Researcher: The target is bacterial serine O-acetyltransferase, an enzyme of cysteine biosynthesis, and the binder is an antibody Fv, numbered sequentially along each chain.

Target sequence: MGKNTVFSHKGLGVVIGHDTIIGDNCKILHNVTIGGRAGIRANPIIGDNVLIGAGAILLGDIIIGNNVKIGAGSVVVKDIPNNQVVVGNPAKPIKK

Starting design: VH: EVQLVQSGAEVKKPGESLRISCKGSGYKDDINIYEWVRQMPGKGLEWMGDIDLTNSDTNYSPSFQGHVTISADKSISTAYLQWSSLKASDTAMYYCARLLFINNELYSYWGQGTLVTVSS VL: DIVMTQTPLSLPVTPGEPASISCKSSQSLLDDNSGDNLLTWYLQKPGQSPQLLIYWESTRTSGVPDRFSGSGSGTDFTLKISRVEAEDVGVYYCQNNYSIPLTFGQGTKLEIK

This is the structural model for those sequences.
Amino acid sequence: MGKNTVFSHKGLGVVIGHDTIIGDNCKILHNVTIGGRAGIRANPIIGDNVLIGAGAILLGDIIIGNNVKIGAGSVVVKDIPNNQVVVGNPAKPIKK
Amino acid sequence: EVQLVQSGAEVKKPGESLRISCKGSGYKDDINIYEWVRQMPGKGLEWMGDIDLTNSDTNYSPSFQGHVTISADKSISTAYLQWSSLKASDTAMYYCARLLFINNELYSYWGQGTLVTVSS
Amino acid sequence: DIVMTQTPLSLPVTPGEPASISCKSSQSLLDDNSGDNLLTWYLQKPGQSPQLLIYWESTRTSGVPDRFSGSGSGTDFTLKISRVEAEDVGVYYCQNNYSIPLTFGQGTKLEIK
């Protein structure tokens, strides 16, 4: 867990797999899930200054770049380059 | 429902300062980026910049960098657009806008606009 | 900066007939990772704020009639209206969402003849 990374609502409903790496200055809203898929271990790596919207689900051995914003309820199953705003299931950039 | 309400019309003289506002309501748990768009009389839309109310990250169009200041007060869900010294060429309609992603669809919400008139 | 060029700038149309608006970008708007073009279309009806029509080049937002369709690739984009109605009058703008500044095209004013 990086420096100054915070969980909104004291982490209500947040589930984070043991092997997850989260960088500095991130904000993780409530009901976020980060981890592996059904019985498969994963090592998600989340960069710095990442905003993860309420109810978002991040799955697998994915790498999330720095300064990424993930919209509420999004399902992230692929790597996200730096400096993107992504939404949807599957998550896709709406602007850069 | 989701609304963006902007401050009222302004009549100013060149050299005066001004701050206009855009207050959002109705939805909190998503992307919290407010954009400012200028429309000069009879002209098209111009993207001025944006701000993320969550962390105050701000982007400017090079055309407006140094001429305007974009800021926010997260506690009241409000974005601001500010000039320290207005020019007659700042006469325009100014819109704020916000994107929301709800039920796997993208929605765009726009304020009603703030008319700024700058004349001697 | 990405320059967005719309043609025509003025488009008089007879009600019930089709309309087509071109938008060209000076650089590709294709996001290689997602395969989506990051291009948005707006309509500004007379006296109103702009409203979103289409995002990701061809995806209509909720409430937009299916007579509106978007298409294109990379740098060349088209908005089509299969049968123009009186309520479609206004100025249409394309917008680059690929990189800041998120520039707009000049606008295409659609009018009833």

What is the site like?

Modeller: It spans strands and loops, mixing the target's Lys27, Lys69, Lys92, Lys95 and Lys96 with nonpolar residues such as Leu51, Val87, Pro93 and Ile94. All structures and binding changes here are computer predictions, not laboratory measurements. Each step is compared with the reference, the best design so far. Binder residues are marked heavy or light; all others are the target's.

Researcher: Heavy Asp29, in CDR-H1, rests against target His30. Tell me what heavy D29K does to predicted affinity.

Modeller: It leaves it about unchanged, so the starting design remains the reference. The lysine only grazes target Leu29, Ala54 and Ala72. Since reversing the charge matters so little, this position probably contributes little.

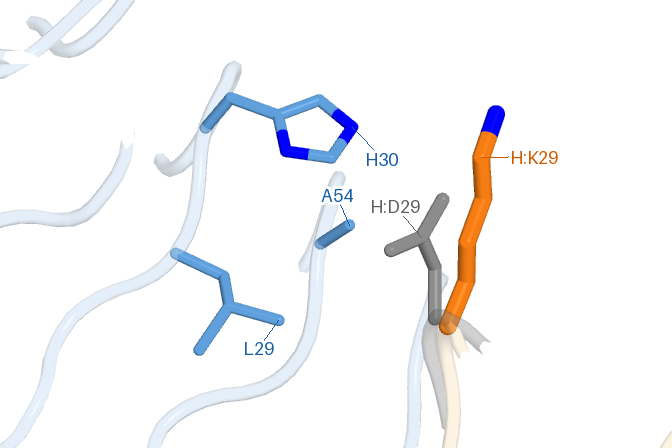
Heavy D29K near target Leu29, His30 and Ala54, with the old side chain gray, the new one orange and target residues blue. In every panel, a dashed line is a polar contact in that particular model; the discussion ignores those that don't recur across predictions.

Researcher: Heavy Thr54, in CDR-H2, touches target Lys27 and Leu51. Is predicted binding lower or higher after heavy T54A?

Modeller: Neither; essentially the same. Alanine makes no lasting contact, while heavy Asp30 moves its backbone hydrogen bond from target Ala72 to Ala54 and meets Leu29 and Gly53. The threonine's contacts seem dispensable, or else that shift compensates.

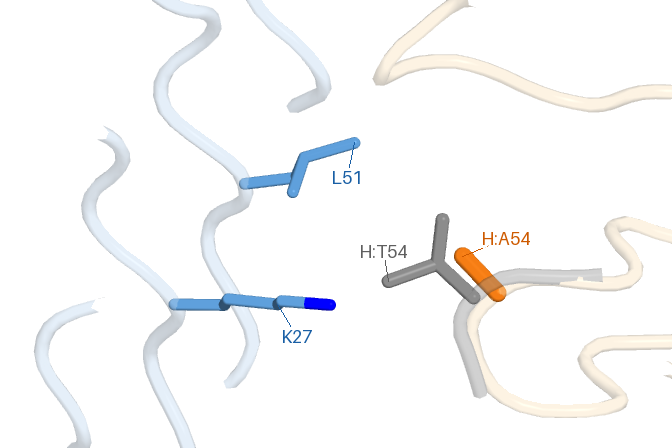
Heavy T54A with target Lys27 and Leu51.

Researcher: Heavy Asp50, in CDR-H2, forms a salt bridge with target Lys95. Does heavy D50S make the modelled association less stable?

Modeller: No, stability is about the same. Serine loses the bridge, but light Leu102 now touches Lys95 and heavy Ile31 reaches target Ile70. Heavy Glu35 also pairs with Lys95 in the reference, which may make another acid redundant.

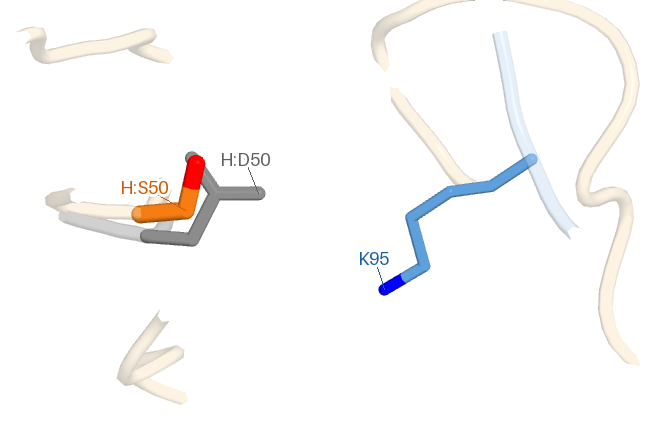
Heavy D50S with target Lys95.

Researcher: Light Trp56, in CDR-L2, lies against target Val87, Lys92, Pro93 and Ile94, and hydrogen-bonds to the Pro93 backbone. Any predicted binding penalty from light W56Y?

Modeller: None, and no bonus either, so tryptophan stays. Tyrosine gives up Val87 but keeps the rest, including the hydrogen bond. An aromatic ring bearing a donor appears to be enough.

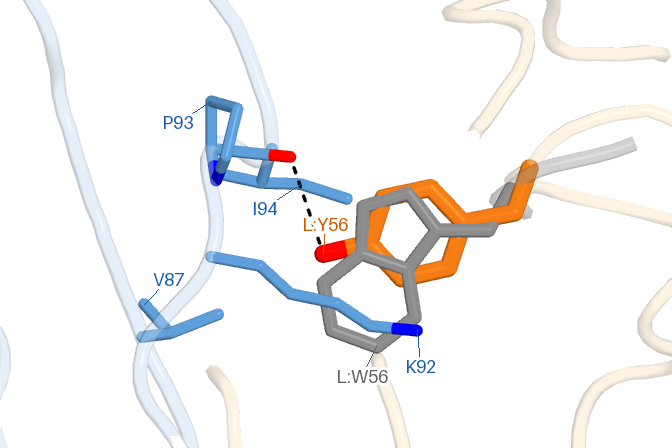
Light W56Y with target Val87, Lys92, Pro93 and Ile94.

Researcher: Heavy Phe101, in CDR-H3, sits on target Val87 and Gly88. Tell me what heavy F101W does to computed affinity.

Modeller: It raises it, and this design becomes the reference. Tryptophan touches the same residues. Glycine has no side chain and leaves its backbone accessible, so the broader ring plausibly covers this patch more fully.

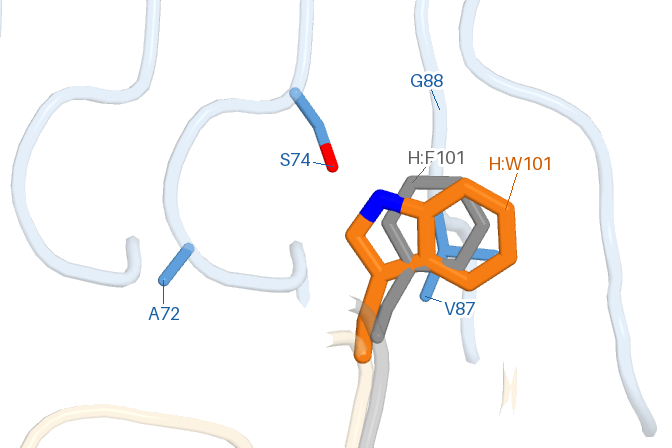
Heavy F101W with target Ala72, Ser74, Val87 and Gly88.

Researcher: Light Ser34, in CDR-L1, contacts target Lys92 and Pro93. Is modelled binding lower or higher after light S34I?

Modeller: Lower, so serine stays. Isoleucine has the same partners, so the contacts alone don't explain the drop. A bulkier, nonpolar side chain may be less comfortable beside the lysine, or may strain the loop.

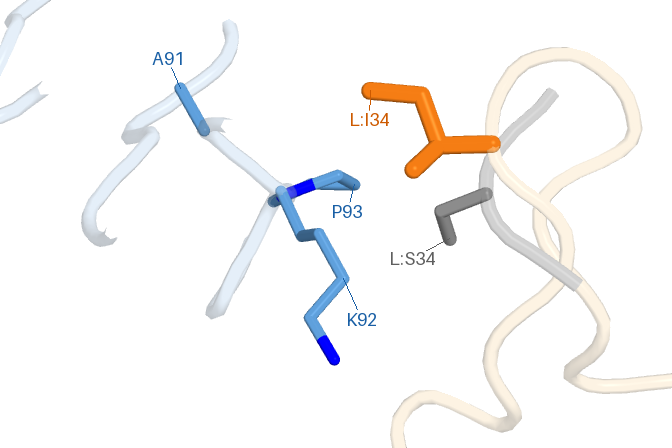
Light S34I with target Ala91, Lys92 and Pro93.

Researcher: Heavy Ile31, in CDR-H1, meets target Gly71 and Val85. Does heavy I31P make the predicted association less stable?

Modeller: No, it is about as stable, and isoleucine is kept. Proline lies against target Leu51 and Lys69 instead. Heavy Asp29 loses its contacts, and heavy Asp30 drops its hydrogen bond to target Ala72 while gaining Leu29. The loop seems able to settle in comparable ways.

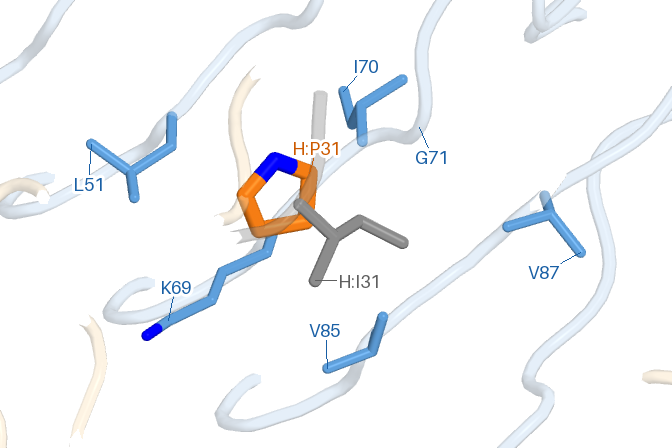
Heavy I31P with target Leu51, Lys69, Ile70, Gly71, Val85 and Val87.

Researcher: Heavy Asp52, in CDR-H2, touches target Lys69 and forms a salt bridge with it. Any computed binding penalty from heavy D52S?

Modeller: None; it's a bonus, and the reference now carries heavy F101W+D52S. Serine still touches Lys69, without the bridge. Heavy Asp57 also pairs with that lysine, so removing a neighbouring acid may ease repulsion or the cost of burying charge. Heavy Asp29 loses its contacts and heavy Asp30 switches to the target's Ala54 backbone, though that switch brought no gain with heavy T54A.

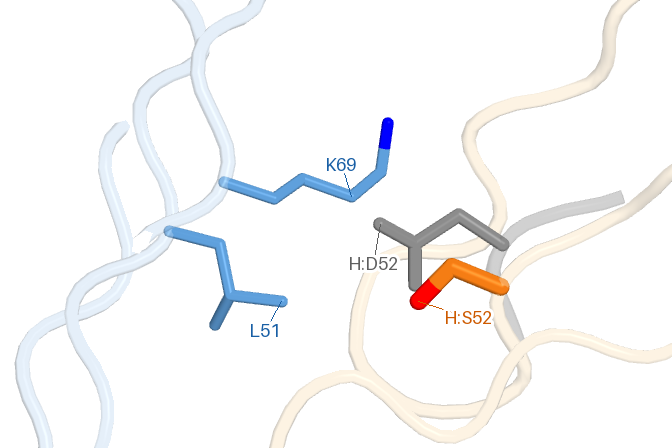
Heavy D52S with target Leu51 and Lys69.

Researcher: Light Leu38, in CDR-L1, presses against target Pro93 and Lys96. Tell me what light L38V does to expected affinity.

Modeller: It lowers it sharply, so leucine stays. The prediction finds no reliable placement for the binder, leaving no new contacts to interpret. Valine is a carbon smaller and may leave a gap at the proline, but that is a guess.

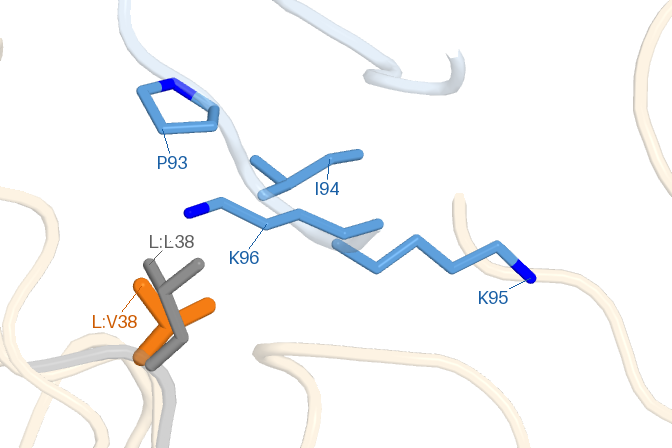
Light L38V laid onto the earlier design's pose, with target Pro93, Ile94, Lys95 and Lys96.

Researcher: Heavy Asn55, in CDR-H2, touches target Leu51 in the reference. Is predicted binding lower or higher after heavy N55L?

Modeller: Neither, so the edit is dropped. Leucine reaches target Leu51 and Lys69, and heavy Ile31 also gains Leu51. However, heavy Thr54 no longer rests on target Lys27, nor heavy Asp57 on Lys69. The gains and losses may cancel.

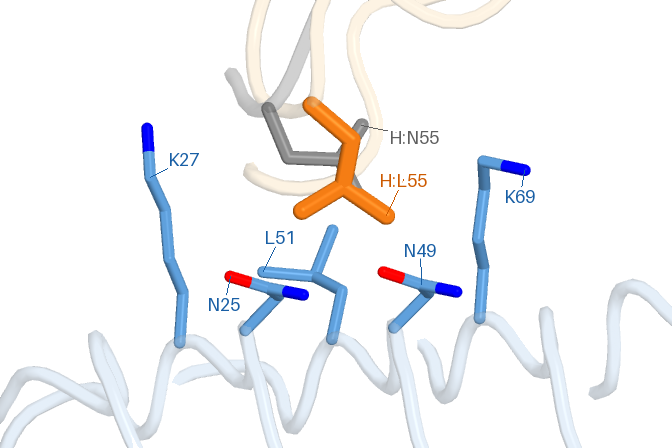
Heavy N55L with target Asn25, Lys27, Asn49, Leu51 and Lys69.

Researcher: Back to heavy Asp50 and its salt bridge with target Lys95. Does heavy D50E make the computed association less stable?

Modeller: No, stability is about the same, and aspartate stays. Glutamate keeps the bridge, while heavy Ser52 loses touch with target Lys69. Taken with the serine result, this suggests that neither length nor charge is critical here.

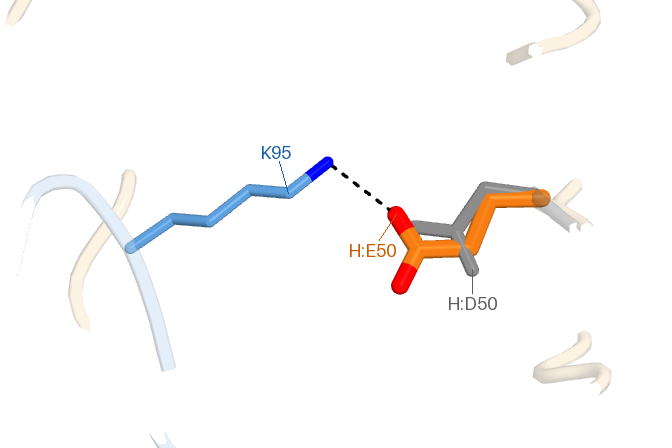
Heavy D50E with target Lys95.

Researcher: Heavy Leu106, in CDR-H3, lies against target Ile94. Any predicted binding penalty from heavy L106D?

Modeller: Yes, a large one, so leucine is retained. Aspartate hardly reaches Ile94. Elsewhere, heavy Asp30 returns to target Ala72, and heavy Asp29 contacts target His30 and hydrogen-bonds to His9. The likely cost is replacing a hydrophobic contact with a charge that prefers water and cannot pair with isoleucine.

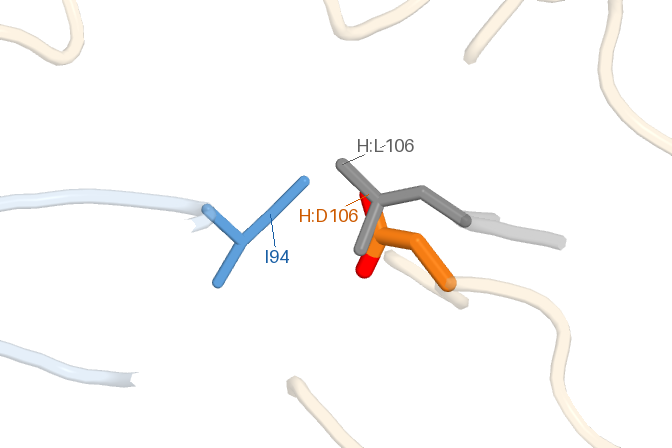
Heavy L106D with target Ile94.

Researcher: In the reference, heavy Thr54 touches target Lys27 and Leu51, and its backbone hydrogen-bonds to Lys27. Tell me what heavy T54E does to modelled affinity.

Modeller: It leaves it essentially unchanged, and the reference stands. Glutamate forms a salt bridge with Lys27 and keeps Leu51, while heavy Asn55 loses Leu51. The new bridge may only make up for the hydrogen bond and packing given up.

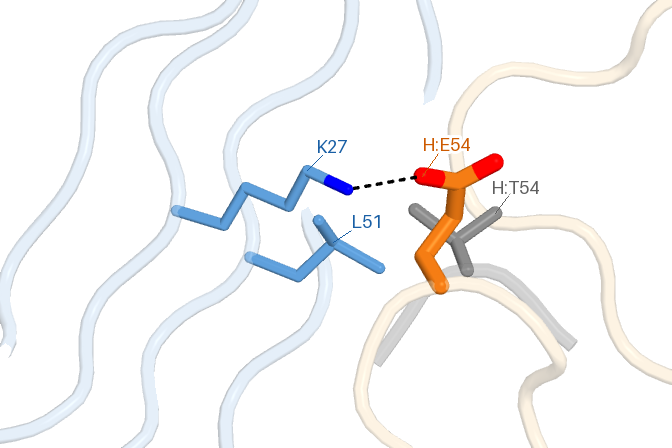
Heavy T54E with target Lys27 and Leu51.

Researcher: Starting again from that threonine, against target Lys27 and Leu51, is predicted binding lower or higher after heavy T54Y?

Modeller: Lower, so threonine stays. Tyrosine touches both and adds target Leu29, but the backbone hydrogen bond is gone. Heavy Asp30 leaves target Leu29, Gly53 and Ala54 for Ala72. Since alanine and glutamate are tolerated, the ring's bulk may be crowding the neighbouring loop.

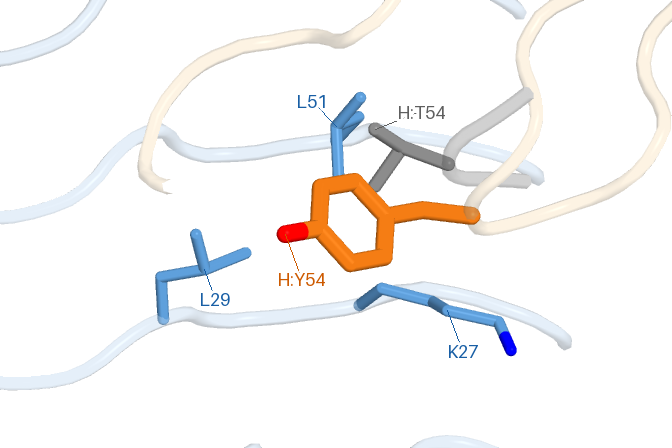
Heavy T54Y with target Lys27, Leu29 and Leu51.

Researcher: Back to light Leu38, against target Pro93 and Lys96. Does light L38I make the modelled association less stable?

Modeller: No, it is about as stable, and the reference stands. Isoleucine keeps Pro93 but not Lys96; light Asp36 gains packing against target Lys92, and heavy Asn55 loses target Leu51. Isoleucine branches like valine but matches leucine in size, so valine's problem is probably too little bulk.

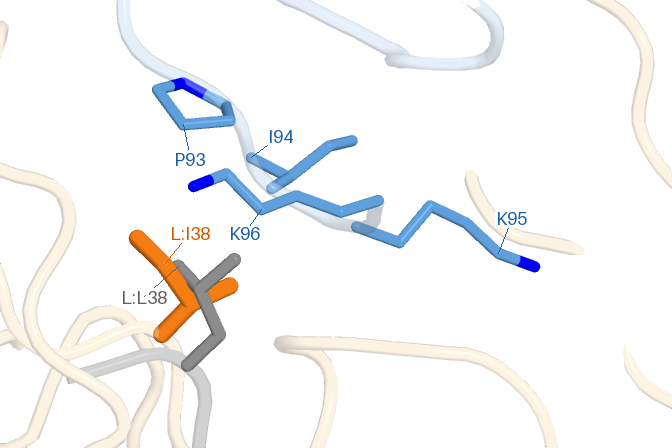
Light L38I with target Pro93, Ile94, Lys95 and Lys96.

Researcher: Which design comes out best overall?

Modeller: Heavy F101W+D52S, which is predicted to bind far better than the start, with a confidently modelled interface.

Final design: VH: EVQLVQSGAEVKKPGESLRISCKGSGYKDDINIYEWVRQMPGKGLEWMGDISLTNSDTNYSPSFQGHVTISADKSISTAYLQWSSLKASDTAMYYCARLLWINNELYSYWGQGTLVTVSS VL: DIVMTQTPLSLPVTPGEPASISCKSSQSLLDDNSGDNLLTWYLQKPGQSPQLLIYWESTRTSGVPDRFSGSGSGTDFTLKISRVEAEDVGVYYCQNNYSIPLTFGQGTKLEIK

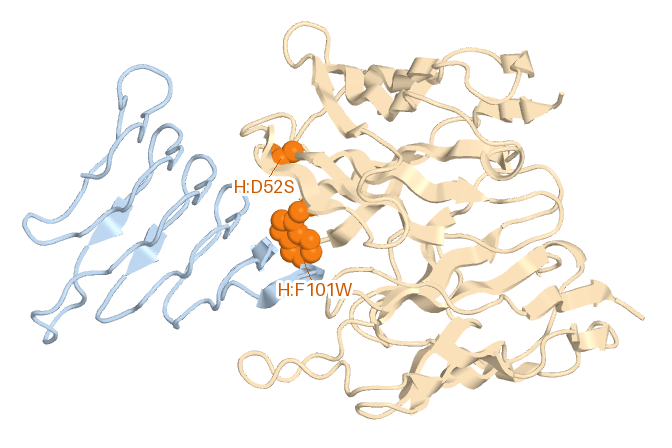
The whole final complex, with the target pale blue, the binder pale orange and side chains that differ from the start as orange spheres.

Researcher: What does this target want from a binder?

Modeller: The predictions favor well-fitted nonpolar contacts along its strands: tryptophan at heavy 101 over target Val87 and Gly88, leucine at heavy 106 against Ile94, and leucine or isoleucine at light 38 against Pro93. At light 56, tryptophan or tyrosine supplies both packing and a hydrogen bond to the Pro93 backbone.

Acids meet the target's lysines: heavy Asp57 with Lys69, heavy Glu35 and Asp50 with Lys95, light Asp36 with Lys92, and light Asp31 with Lys96. Of these, only heavy 50 is varied, and it proves tolerant. More salt bridges need not improve predicted binding, since serine beats aspartate at heavy 52 and glutamate adds nothing at heavy 54.

The predictions favor keeping small polar side chains at light 34 and heavy 52, and avoiding isoleucine at light 34 and tyrosine at heavy 54. Above all, they argue against shrinking light 38 to valine or putting an acid at heavy 106.